The starting design was a 72-residue minibinder that laid two helices against a largely helical face of its target, a MobC family plasmid mobilization relaxosome protein from Eubacteriales. Most of the contacts were nonpolar.

Target: MSRLNEELKIRISPEDKERIKLKMEDAGILTMSAYVRKMALDGICIRLDLKDVRQLTVMLRRCSDNLNQYAKRANETGSIYAVDIEDLQKRLDEIWELSRQSLASLAAIR

Starting design: SKEMLKKLAEEFVEQVIAFPKNQIEKLEKQKKTASKGGKKSIQRLINVLKIFYKNASKDLLSDLAGLIKALN

Folding the sequences together gives this model.
């Protein structure tokens, strides 16, 4: 490993500093710099993108709204269009694909 | 932090699985007061959701279990 020639300066709250010290004790690591370096280089990073969570929420809301409309028409007319069934299936497939991709991203963090 | 990742993944999967279940419950209530044709039409929507719920529960829970095992 190369010499440690560079400095990294970070600001943290007193509460976070105490939490880091507890985690250092659990890991048996004696210095803050060694712990921070190890976690930054080797640690698991949270990769669940807030964009994916927002997109899931939008997809679920749109699917719910469309289901309400399809059910209302079914109650009023006694029938449902084939295209509405196809739309529901498509929206559910999209929700499924996003969910699988999000979990795969988390699994790849290792 | 591994416990946080496990928690987030569990909540994410639960949200996706709960959605079709919640929509089915709403549609069952609407079906009770619908006409004969309306009941049949609403049941078609319910059946699509049931297929999604069955497949999503199997596959997403399997993926989640694999993620949890990998994080241990």
């Amino acid at each position: 490993m190369s010499r440690l020639n560079e400095e990294l300066k970070i600001r943290i709250s007193p509460e976070d500093k105490e939490r880091i010290k507890l985690k250092m004790e659990d890991a048996g690591i004696l210095t803050m710099s060694a712990y921070v370096r190890k976690m930054a280089l080797d640690g698991i990073c949270i990769r669940l993108d807030l964009k994916d969570v927002r997109q899931l929420t939008v997809m679920l809301r749109r699917c719910s709204d469309n289901l309400n409309q399809y059910a209302k028409r079914a109650n009023e007319t006694g029938s449902i269009y084939a295209v509405d069934i196809e739309d529901l299936q498509k929206r559910l497939d999209e929700i499924w694909e996003l969910s699988r991709q999000s979990l795969a991203s988390l699994a790849a963090i290792r | 932090s591994k416990e946080m990742l496990k928690k987030l993944a569990e909540e994410f999967v639960e949200q996706v699985i709960a959605f079709p279940k919640n929509q089915i419950e709403k549609l069952e209530k609407q079906k009770k007061t619908a006409s004969k044709g309306g009941k049949k039409s609403i049941q078609r929507l319910i059946n699509v959701l049931k297929i999604f719920y069955k497949n999503a529960s199997k596959d997403l829970l399997s993926d989640l279990a694999g993620l949890i095992k990998a994080l241990n």

The structures and binding effects described here, however plausible, were predicted and never measured. Each mutant was built from the working design, the best so far, and compared with it. Swaps always refer to binder residues.

The first mutant, L49R, replaced a helix 2 leucine that rested on the target's L67 and L92. The modelled interaction got much weaker. No reliable binding pose emerged, probably because a charged side chain is costly to bury among leucines.

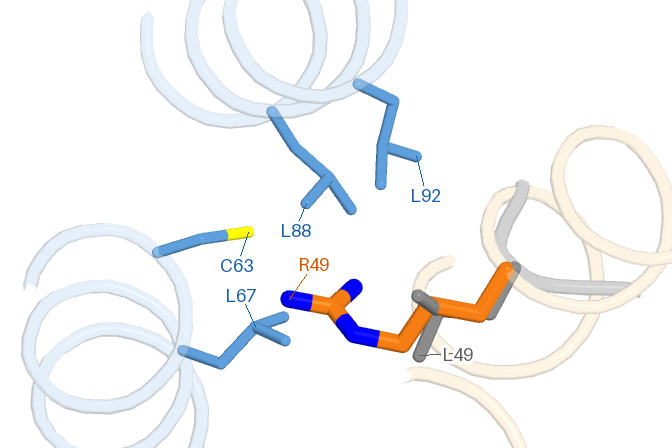
L49R, overlaid on the earlier design's pose near target C63, L67, L88 and L92, with the old side chain gray, the new one orange and target residues blue. Each close-up shows one of several predicted models, with close polar atoms joined by dashes; only those that persist from model to model count as bonds in the text.

I42Q changed a helix 2 isoleucine that only grazed target A71, A74 and N75. This weakened the modelled interaction. Q42 hydrogen-bonded to N75, but an exposed hydrogen bond competes with water and may not have repaid the loss of a nonpolar side chain.

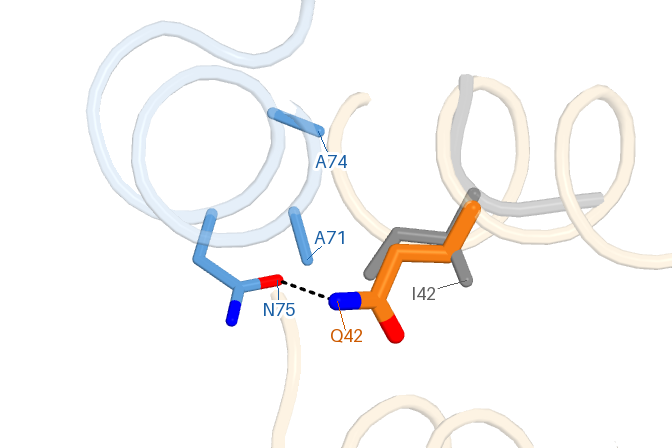
I42Q beside target A71, A74 and N75.

In M4V+L45M, the helix 1 methionine had touched target I46, and the helix 2 leucine target L67, Y70 and I80. The modelled interaction was weaker. V4 made no lasting contact, while M45 kept Y70 and I80, gained A71 and L88, and left L67. Either the shorter valine or the more flexible methionine could have been responsible.

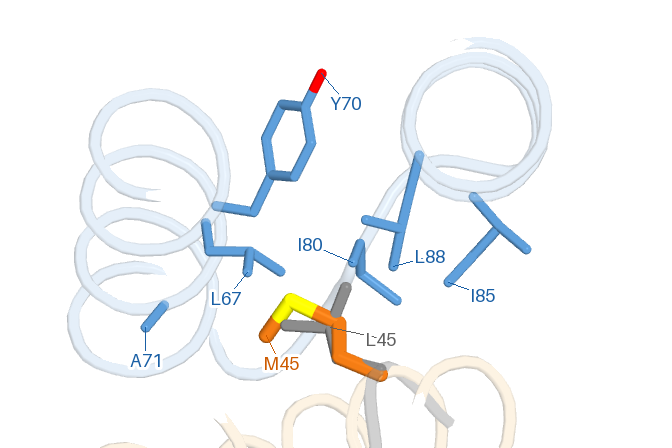
L45M among target L67, Y70, A71, I80, I85 and L88.

V16A+L67A trimmed a helix 1 valine lying on target L56 and a helix 2 leucine lying on target L106 and A107. The modelled interaction hardly changed. A16 only brushed the target, but A67 kept both partners, suggesting that neither larger side chain was essential.

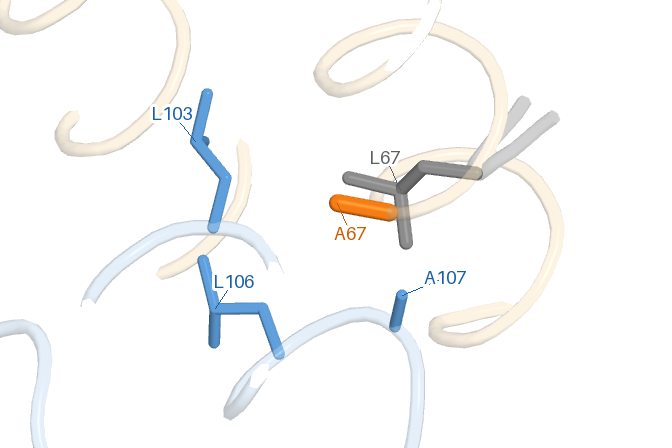
L67A near target L103, L106 and A107.

D59E+L67H paired another swap of that leucine with one at a helix 2 aspartate touching target W96. The modelled interaction got stronger, and this mutant became the working design. E59 stayed on W96, while H67 lay against target L103, A104 and A107, and the binder's F12 also reached L103. The ring's fit or the glutamate's longer reach may have helped, but their effects were not separated.

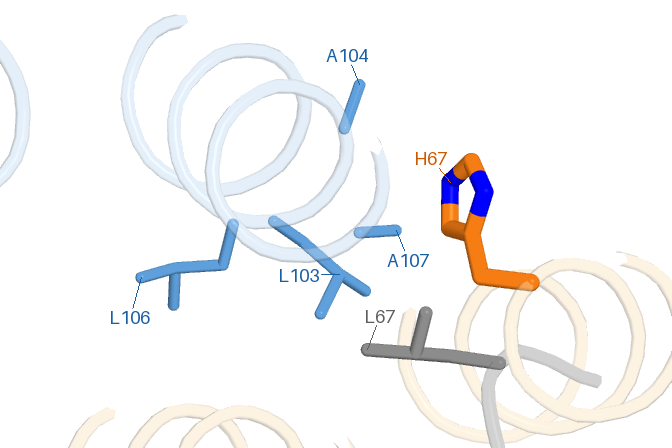
L67H near target L103, A104, L106 and A107.

Q23E+A34E introduced two acids. Q23, in helix 1, had hydrogen-bonded to target S64 and touched target L67; A34, in the loop, had skimmed target N75. A weaker modelled interaction resulted. E23 kept the same contacts and E34 added a hydrogen bond to N75, so the contacts did not explain the loss. Partly shielding a charge from water, with no opposite charge as a partner, may have been the cost.

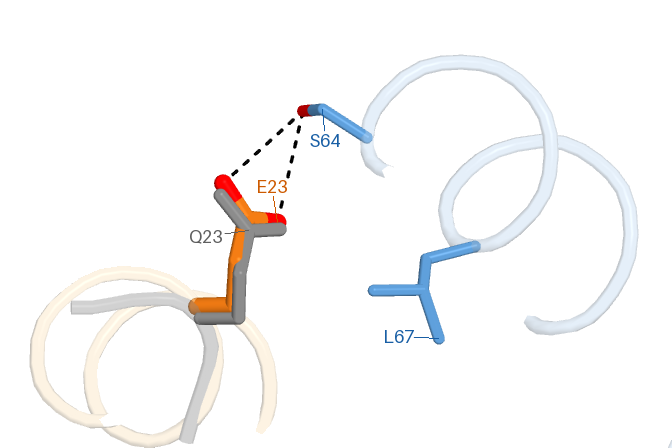
Q23E beside target S64 and L67.

A9L enlarged a helix 1 alanine that scarcely reached target L103 and L106. The modelled interaction strengthened, and the swap joined the working design. L9 nestled against L103, L106 and A107, probably filling a nonpolar space that alanine had left open.

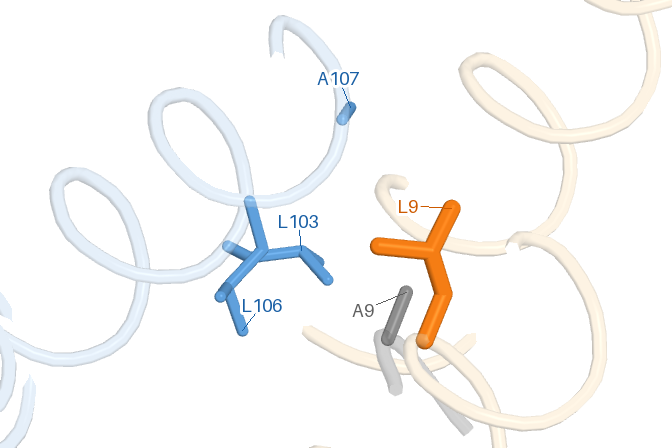
A9L against target L103, L106 and A107.

R44K+F52Y altered two helix 2 residues, an arginine on target I80 and I85 and a phenylalanine on target L92 and W96. The modelled interaction stayed about the same. K44 loosened its contacts, while Y52 kept both partners, presumably because the aromatic ring was preserved.

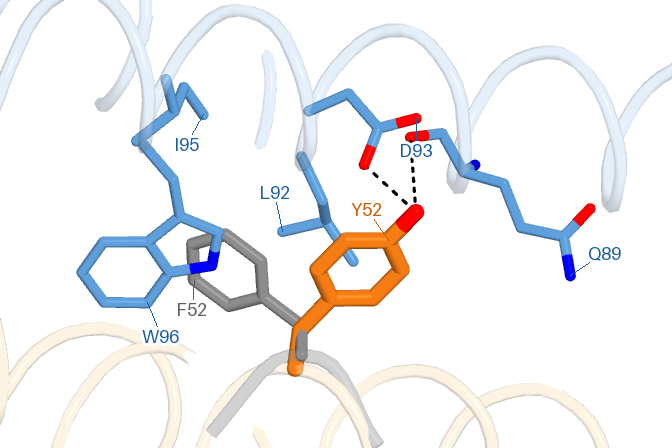
F52Y among target Q89, L92, D93, I95 and W96.

L5G+Q30N shortened two helix 1 residues with only faint contacts, L5 to target L106, A107 and I109, and Q30 to target A71 and N75. There was little difference in the modelled interaction. G5 had no stable contact and N30 remained marginal, so both positions seemed peripheral.

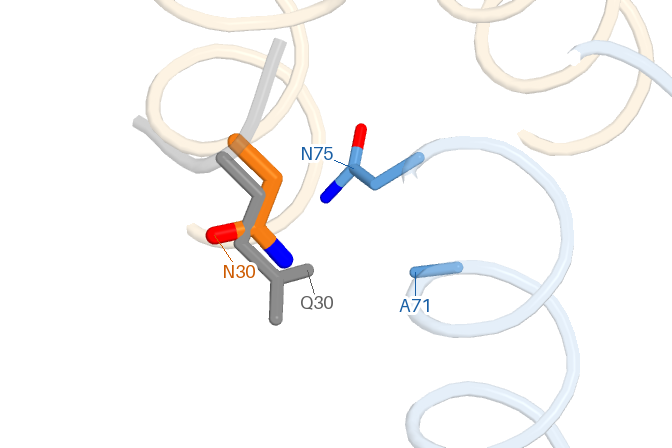
Q30N near target A71 and N75.

N55D put a charge on a helix 2 asparagine at the fringe of target W96. The modelled interaction was essentially unchanged. D55 made no persistent contact, and its charge could probably remain in water.

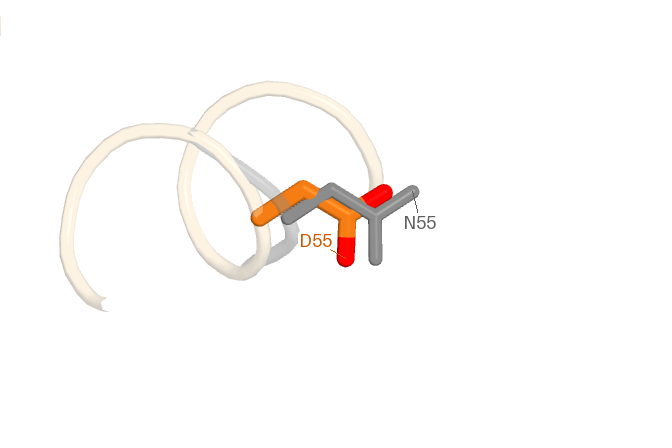
N55D, with no target residue close enough to be drawn.

F19L replaced a helix 1 ring that sat on target L60 and C63. The modelled interaction became far weaker. L19 kept only L60, and the binder's F12 and R44 each lost a partner, although new contacts appeared in and near its loop. Leucine was still hydrophobic, but apparently lacked the size or shape to fill this site.

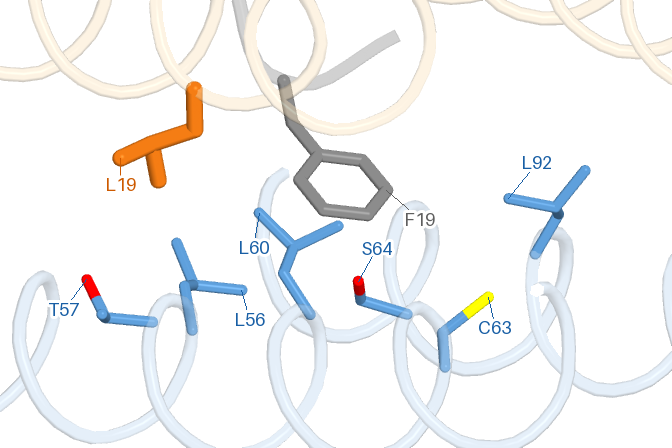
F19L among target L56, T57, L60, C63, S64 and L92.

L27M changed a helix 1 leucine in slight contact with target L67 and A71. The modelled interaction held level. M27 settled on A71, a small addition that seemed to count for little.

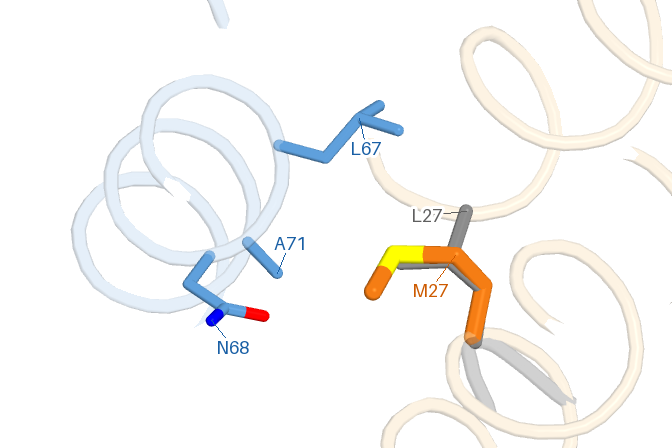
L27M near target L67, N68 and A71.

With L60H, histidine replaced a helix 2 leucine lying across target W96, S99 and R100. The modelled interaction weakened sharply. H60 hydrogen-bonded to S99 but lost the leucine's packing, and the binder's H67 lost target A104. One polar bond was probably poor compensation for a snug nonpolar fit.

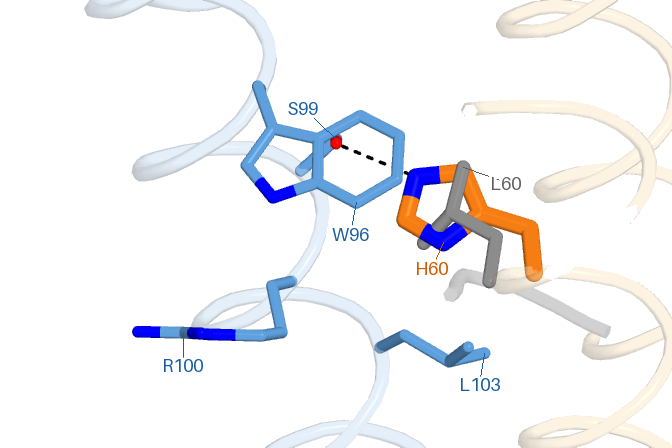
L60H among target W96, S99, R100 and L103.

I42F returned to the isoleucine that grazed target A71, A74 and N75. The modelled interaction was much as before. F42 pressed on all three, while the binder's Q23 lost its packing against target S64. Taken with I42Q, this suggested that the position preferred a nonpolar residue but gained little from extra bulk.

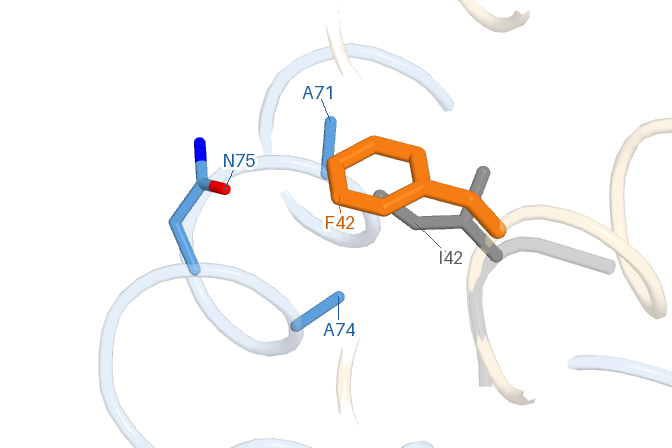
I42F beside target A71, A74 and N75.

Q30M+A56G changed the glutamine near target A71 and N75 and a helix 2 alanine resting on target W96. No appreciable shift in the modelled interaction followed. M30 touched A71, while G56 almost lost W96. Both effects may have been small, or they may have cancelled.

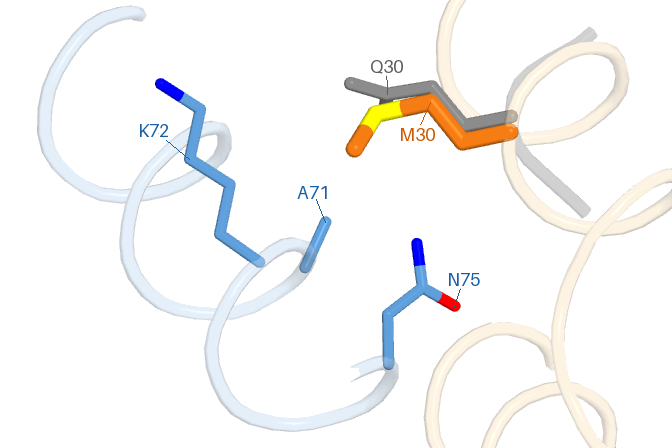
Q30M near target A71, K72 and N75.

A56F put a large ring in place of that alanine on target W96. The modelled interaction got stronger, and this mutant became the working design. F56 lay against W96 and S99, and the binder's N55 now touched W96 too, although its L60 gave up W96 and its F12 gave up S99. The phenyl ring probably covered the broad tryptophan surface better than a methyl group could.

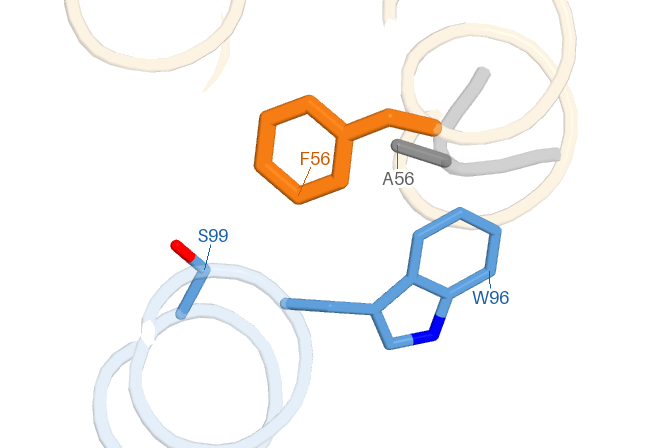
A56F against target W96 and S99.

The best design therefore carried A9L+A56F+D59E+L67H. Its modelled interaction was much stronger than that of the starting design, and its interface was predicted with confidence.

Final design: SKEMLKKLLEEFVEQVIAFPKNQIEKLEKQKKTASKGGKKSIQRLINVLKIFYKNFSKELLSDLAGHIKALN

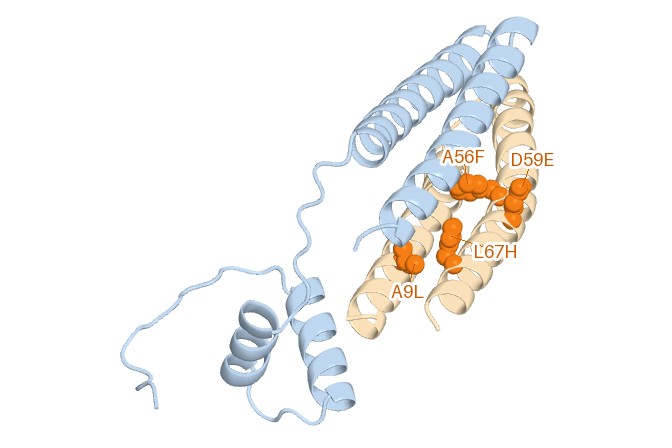
The final complex, with the target pale blue, the binder pale orange and the side chains that differ from the start as orange spheres.

Overall, the predictions favored close nonpolar packing along the target's helices. On the binder, this meant a phenylalanine at 19 against target L60 and C63, a leucine at 49 against target L67 and L92, and a leucine at 60 against target S99, R100 and L103. They also favored larger hydrophobic residues where alanine left room: leucine at 9 on target L103, L106 and A107, and phenylalanine at 56 on target W96, which an aromatic ring at 52 also touched. The binder's E59 and H67 were favored as a pair, and in the final model its E59 and D63 both formed salt bridges with target R100.

Extra contact near target A71 and N75 brought no predicted gain. The changes to avoid, according to the predictions, were shrinking the binder's F19, putting charged or polar residues at its positions 49 and 60, and trading nonpolar side chains for isolated hydrogen bonds.